A tyrosine sits beside an aspartate in an aromatic-rich loop of the target, a RimM N-terminal domain-containing protein from Bacteroidota. That loop forms part of the site for an 82-residue minibinder. All structures and outcomes here are computed predictions, untested by experiment.

Target sequence: MQSAIPTLKTIGKVGRPHGYKGNLRIFLDYDLVIDSPSWLWLDFGYDFIPFSVEEIIRQQGRDWVIKLENCSSEEEVKQYVNASLAISEEDFNHLLPESENIESWIGWNAVDADGELIGVVRSIDQSTANGIVEIQHTSGSMIIVPHTPQVVLLAENGQLTLSLPDGLLDVYL

Starting binder: NQLAEYLLRFPKHILTKFGSGSSEKSKAAEKLEKKIEKAIKNGASKEELEEIGEELLEIMKAFDAPKSMQQSVKDLMKEYLN

Co-folded model of the target and the binder:
Amino acid sequence: MQSAIPTLKTIGKVGRPHGYKGNLRIFLDYDLVIDSPSWLWLDFGYDFIPFSVEEIIRQQGRDWVIKLENCSSEEEVKQYVNASLAISEEDFNHLLPESENIESWIGWNAVDADGELIGVVRSIDQSTANGIVEIQHTSGSMIIVPHTPQVVLLAENGQLTLSLPDGLLDVYL
Amino acid sequence: NQLAEYLLRFPKHILTKFGSGSSEKSKAAEKLEKKIEKAIKNGASKEELEEIGEELLEIMKAFDAPKSMQQSVKDLMKEYLN
């Protein structure tokens, strides 16, 4: 397909109506920070169609309530139920927090919970559900850590903070 | 013409989702779809894109398309035509 239309990243789906004034629930697959207003693309028939968001009414993790511009009735919202949601890939990359944008971590320093240097991030493997981070240890050996909240404590300012279980490095060193 | 690419999605969707019924309305939507395709291929002036957007809104009203969908067309026109 021609590149004049943005490349879209699917980010979730539309749930049931919320109330009777045209608010709709959406369920997100990612922890996004969305500045209002933004284009949301909905696929509920032929293909993705862009919609303007009037307001983000409530954000509870990945369970949001929004209002589309000029959408004022439950009857109208019913047509969107189960639609796939997408945003442009450009917007996705800007709205995903650094802690969730793991491709940006390549080249970052990795430190332990005490701040001691572990190594440098060399690659990301997203073929599994959580993903895997490959780190070149200061010894020169490559180590692999899972992308989980128990291991990756913080990702910001060009640095990963890792909590490595005792003995993990013994596997690789 | 990025606007024309976005506007093309609406008659395609309308014909798929709402197009059963009057052949006169369906023919108008098909003609508009082809007009937009030509605009993408050959380029279109600001005036031509404004005319396309107005025609699209008339067709959407005839199909009773959702007001939020009609608003999207208005907002796209505003954003890309200034």

The binder's first helix lies against target I5, W41, Y46 and I49, while its fourth meets W39, F51 and E76. Each mutant is compared with the working design, the best so far, which is initially the starting binder.

## Mutant 1

Do Y6D, K17L and F18L increase binding, decrease it or leave it unchanged? Predicted binding decreases sharply, so the starting binder stays.

Binder Y6 rests on target I5, P6 and W41, whereas aspartate holds no steady contact. The pose shifts, and binder L17 settles against target I132, I144, V145 and P146. Losing the aromatic ring plausibly loosens the first helix, though the new leucine may also draw it away.

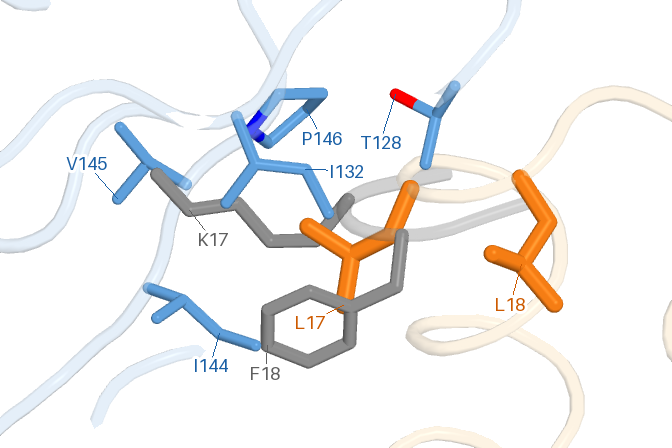
K17L and F18L near target T128, I132 and I144, with the old binder laid onto the new pose (old side chains gray, new ones orange, target residues blue). These views use one predicted model apiece and draw its polar contacts as dashes; the description keeps to bonds found in a majority of the models.

## Mutant 2

What happens to binding when the binder carries Q2V, T16I and D75N? It is predicted to improve, and this mutant becomes the working design.

Binder V2 packs against target A4, which glutamine only grazed, and I16 offers target Y46 a more hydrophobic partner. Binder N75 keeps aspartate's contacts with target W39 and S52 and adds a hydrogen bond to E69. An amide can donate to that carboxylate where an acid would be repelled, although the gain cannot be assigned to one mutation.

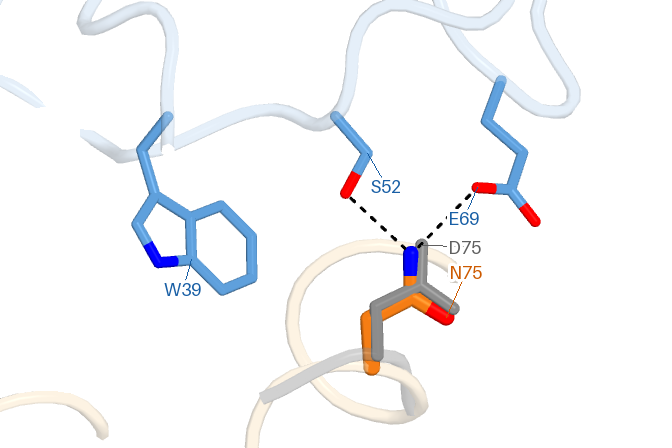
D75N with target W39, S52 and E69.

## Mutant 3

Which direction does binding move with E5R, H13S and S22V? Steeply downward in the prediction, with no reliable pose.

In the working design, binder E5 hydrogen-bonds to target S3 and the A4 backbone, and binder H13 lies against target F44, Y46 and I49. Serine is probably too small to replace that ring, and arginine reverses the charge at position 5. Binder S22 has no steady contact to lose.

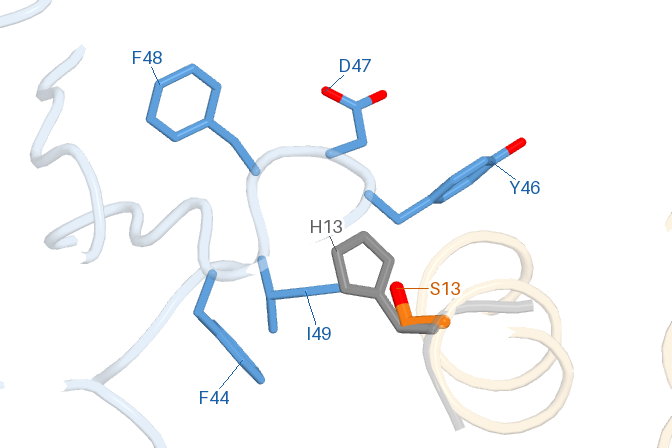
H13S near target F44, Y46 and I49, with the mutant laid onto the earlier pose.

## Mutant 4

What is the call on K67N, N75Y and E79Y: keep, cut or indifferent? Cut; modelled binding is much worse.

Binder Y75 still touches target W39 and S52 but gives up asparagine's hydrogen bonds to S52 and E69, a likely cost. Binder N67 retains the backbone hydrogen bond to target E76, while Y79 finds no lasting partner.

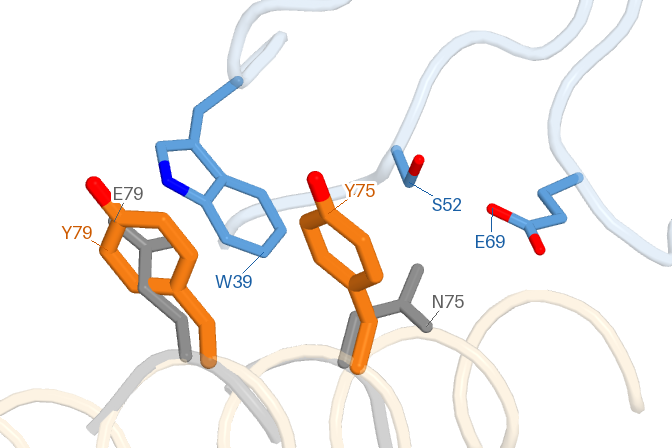
N75Y and E79Y with target W39, S52 and E69.

## Mutant 5

Is the K17I, S68W and S72W mutant a poorer binder than the working design? Yes, it is predicted to be far poorer, and its placement is uncertain.

Binder S68 nestles against target F51 and C71 and hydrogen-bonds to N70, E76 and Y80, while binder S72 bonds to the target's P50 backbone. Tryptophans probably cannot fit such close quarters. Isoleucine also lacks the amine with which binder K17 can bond to the backbone of target F44.

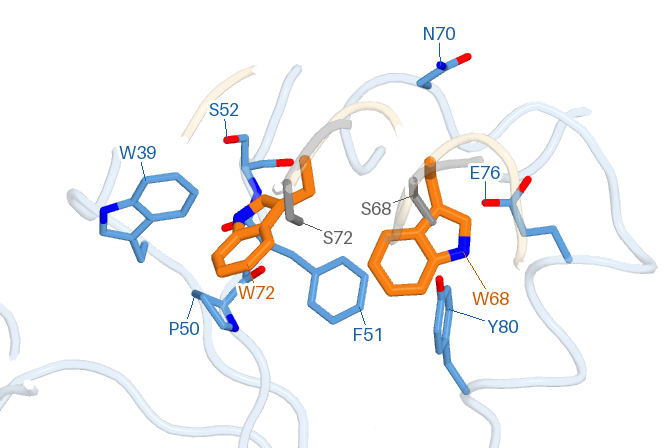
S68W and S72W near target P50, F51, E76 and Y80, with the mutant laid onto the earlier pose.

## Mutant 6

Is binding increased, decreased or unchanged by V2A, E5D, I16R and S68N? It is greatly decreased in the model, which finds no convincing pose.

Asparagine is polar but bulkier than binder S68, so it may disturb the bonds to target E76 and Y80. Binder A2 and D5 have less reach toward target A4, and R16 brings charge to a hydrophobic contact with target Y46. Any of these could contribute.

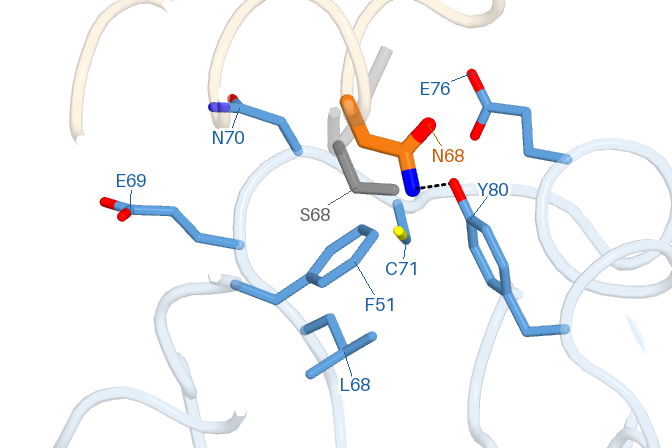
S68N with target F51, N70, E76 and Y80.

## Mutant 7

How does binding respond to V2Q, E5R, A62S and Q70E? It is expected to deteriorate, so the working design stands.

The restored binder Q2 swaps valine's packing for a hydrogen bond to the backbone of target A4. Binder R5 only brushes target A4 and I5, losing glutamate's hydrogen bonds. Binder positions 62 and 70 make no steady contact before or after, which points tentatively to the first helix.

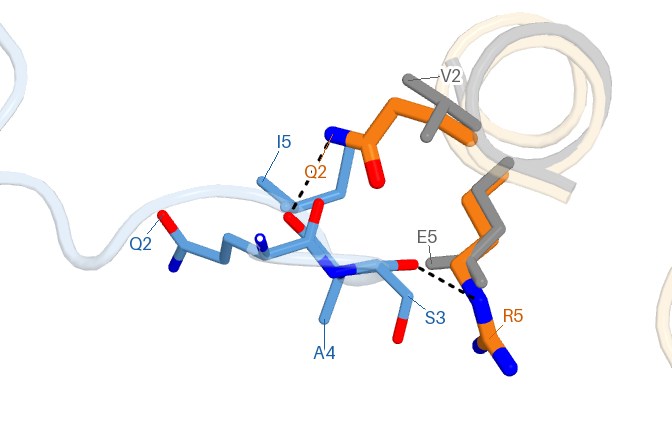
E5R and V2Q with target S3, A4 and I5.

## Mutant 8

Which way do V2L, F10L, H13S and M69Q move binding? Far downward, by prediction, and no dependable pose remains.

Binder F10 covers target I49 and P50, H13 meets target F44, Y46 and I49, and M69 leans on target F51. Removing both rings and making position 69 polar probably leaves this hydrophobic surface poorly matched. The part played by V2L, beside target A4, is unclear.

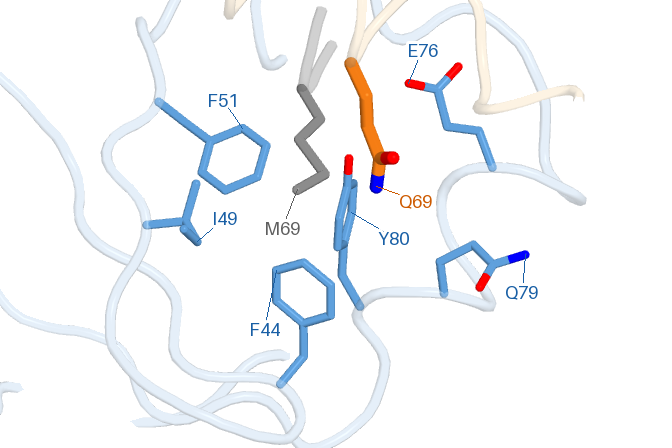
M69Q near target F44, I49 and F51, with the mutant laid onto the earlier pose.

## Mutant 9

Keep, cut or indifferent on F10I, K17Y and N75H? Cut; computed binding worsens greatly.

Binder I10 scarcely reaches target I49 and loses P50, suggesting that a short, branched side chain cannot cover what phenylalanine does. Binder Y17 gives up lysine's contacts with target F44. Binder H75 keeps the hydrogen bond to target S52 but not the one to E69.

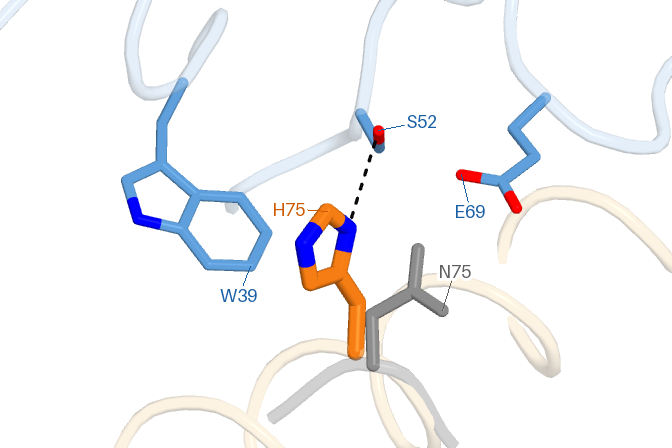
N75H with target W39, S52 and E69.

## Mutant 10

Do P66K, K67Q and M69W make a poorer binder than the working design? Yes, a much poorer one in the prediction, without a trustworthy pose.

Binder P66, just before the fourth helix, rests on target E76, Q79 and Y80. Lysine lacks its compact, rigid ring, and tryptophan at binder position 69 may crowd target F51. Binder K67 bonds to target E76 through its backbone, so glutamine there is a less obvious suspect.

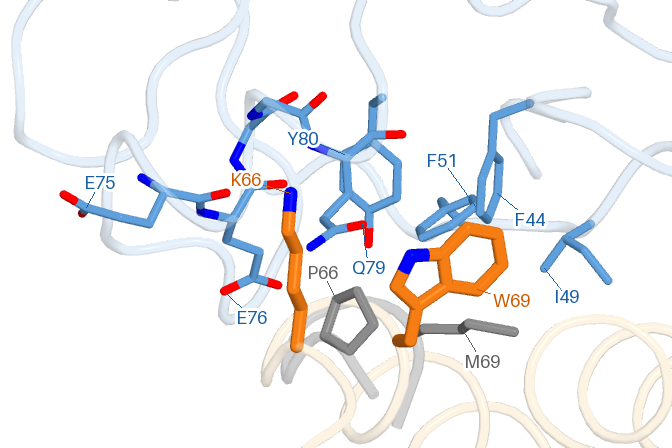
P66K and M69W near target F51, E76, Q79 and Y80, with the mutant laid onto the earlier pose.

## Mutant 11

Do K12V, K17R, S68P and Q71L raise binding, lower it or leave it unchanged? They are predicted to lower it severely, leaving the pose unresolved.

Proline has neither the hydroxyl nor the backbone NH that binder S68 offers around target E76 and Y80. Leucine cannot reproduce binder Q71's hydrogen bond to target N70. Mutations at binder K12 and K17 may also disturb contacts with target Y46 and F44, respectively.

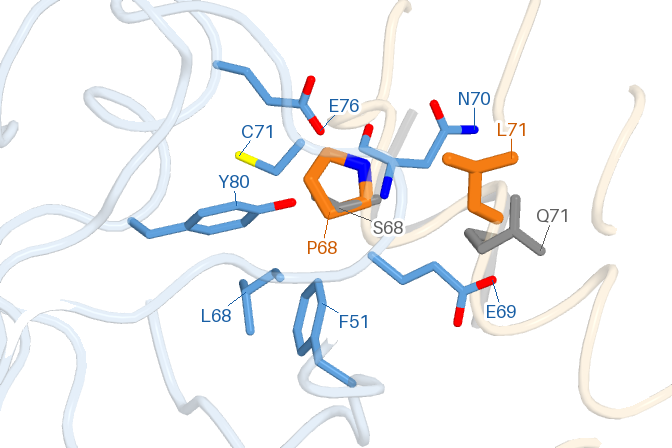
S68P and Q71L near target E69, N70, E76 and Y80, with the mutant laid onto the earlier pose.

## Mutant 12

What becomes of binding with F18L, L76I and E79N? It is expected to deteriorate badly, and no credible pose emerges.

Binder L76 sits against target W39, and isoleucine's branching near the backbone may suit that helical position less well. Binder F18 and E79 only skim target Q79 and W39, respectively. These contacts do not explain so large a loss.

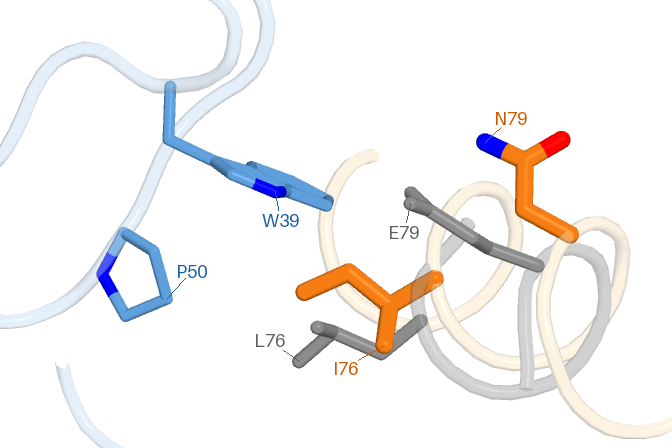
L76I and E79N near target W39 and P50, with the mutant laid onto the earlier pose.

## Mutant 13

Where does binding go with F10M, I16L, K67N and Q71N? Sharply downward in the model, with no settled placement.

Methionine replaces binder F10's flat ring on target I49 and P50 with a flexible chain, and binder N71 may be too short to bond to target N70. I16L keeps a hydrophobic group for target Y46. K67N preserves its backbone bond in mutant 4, but its cost is never isolated.

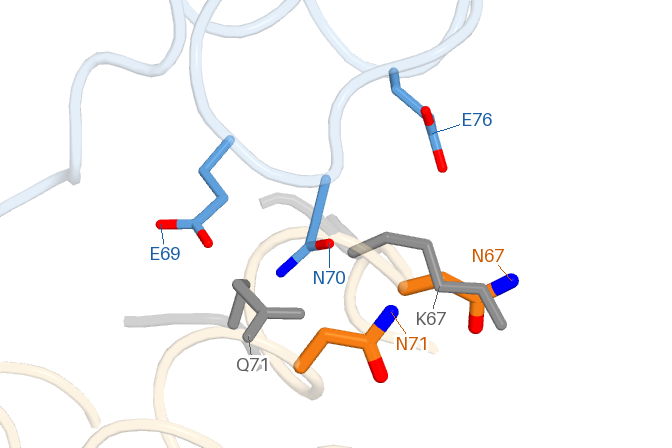
Q71N and K67N with target E69, N70 and E76.

## Mutant 14

What is the call on N1S, P11I, F18Y and E30K: keep, cut or indifferent? Keep; predicted binding improves, making this the working design.

Binder F18 only grazes target Q79, but tyrosine adds a hydroxyl and hydrogen-bonds to it. Binder R9 also gains packing on target I49, though E5 loses its bond to the target's A4 backbone and H13 leaves target Y46. The other mutated positions have no steady contacts. Replacing binder P11 may nonetheless stabilize the first helix, so F18Y cannot take sole credit.

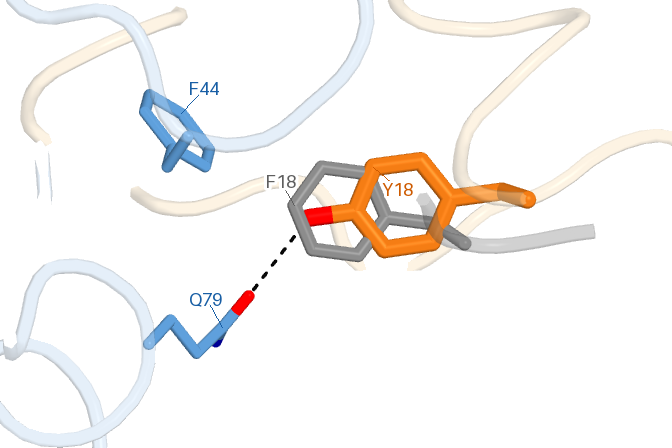
F18Y with target F44 and Q79.

## Mutant 15

Is the R9V, K12M and S68H mutant a poorer binder than the working design? Yes, it is modelled as far poorer.

The binder adopts a different pose. Binder R9's salt bridge to target D47 and hydrogen bond to the F48 backbone vanish, and V9 lands on target I132 and I144. Binder M12 leaves target Y46, while H68 abandons serine's network and merely brushes target D170. Both helices seem to lose their polar anchors.

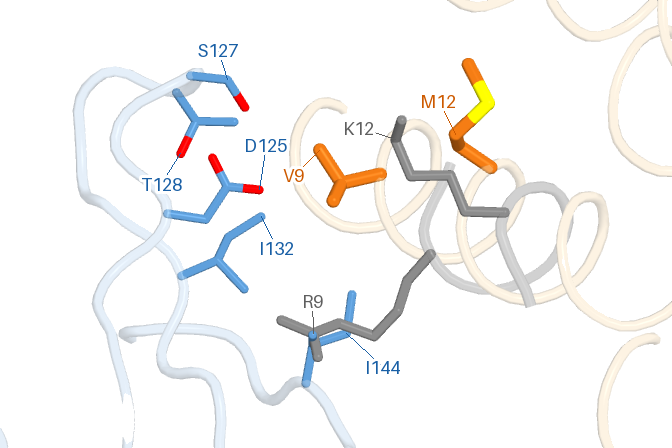
R9V and K12M near target T128, I132 and I144, with the old binder laid onto the new pose.

## Mutant 16

Do H13F, I16T and K17N increase binding, decrease it or leave it unchanged? Predicted binding is about unchanged, and the working design stays.

Binder F13 keeps histidine's contacts with target F44 and I49 and adds Y46, suggesting that either ring can serve. Binder T16 still meets target Y46, and position 17 remains marginal. Any gain may be offset by the lost hydrogen bonds from binder Y18 to target Q79 and from binder K67 to target E76.

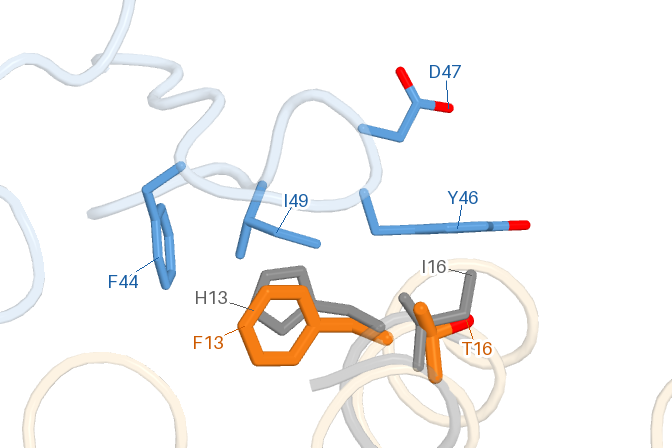
H13F and I16T with target F44, Y46 and I49.

## What the target wants

The best design is mutant 14, which carries Q2V, T16I and D75N along with N1S, P11I, F18Y and E30K. It is predicted to bind far better than the starting binder, with a confidently modelled interface.

Final binder: SVLAEYLLRFIKHILIKYGSGSSEKSKAAKKLEKKIEKAIKNGASKEELEEIGEELLEIMKAFDAPKSMQQSVKNLMKEYLN

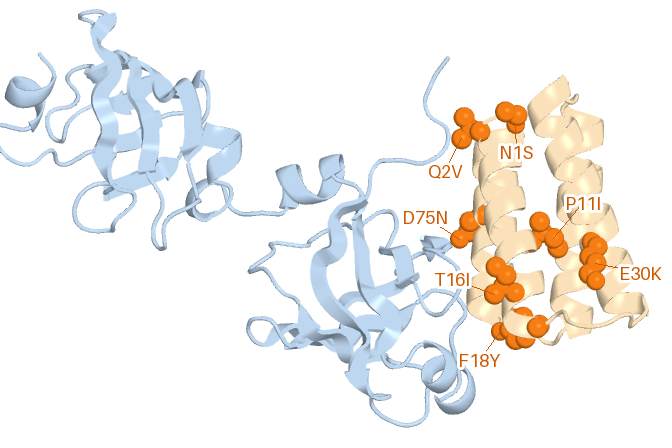
The final complex, with the target pale blue, the binder pale orange and side chains that differ from the start as orange spheres.

Because the mutations come in groups, preferences at single positions are inferences. On the binder's first helix, the predictions favor aromatic Y6 and F10 over target I5, W41, I49 and P50, arginine at 9 for target D47, and a ring at 13 against target F44 and I49. They also favor binder V2 and E5 beside target A4, and a tyrosine at 18 to reach target Q79. Isoleucine or threonine at 16 can meet target Y46.

Around the fourth helix, they favor compact P66 and small, polar S68 near target E76 and Y80, with S72 at the target's P50 backbone. Binder amides Q71 and N75 suit target N70, S52 and E69, while hydrophobic M69 and L76 suit target F51 and W39. The predictions argue against enlarging the binder's serines at 68 and 72, removing its rings at 6, 10 and 13, or trading its polar anchors at 9, 71 and 75 for hydrophobic or bulky aromatic side chains.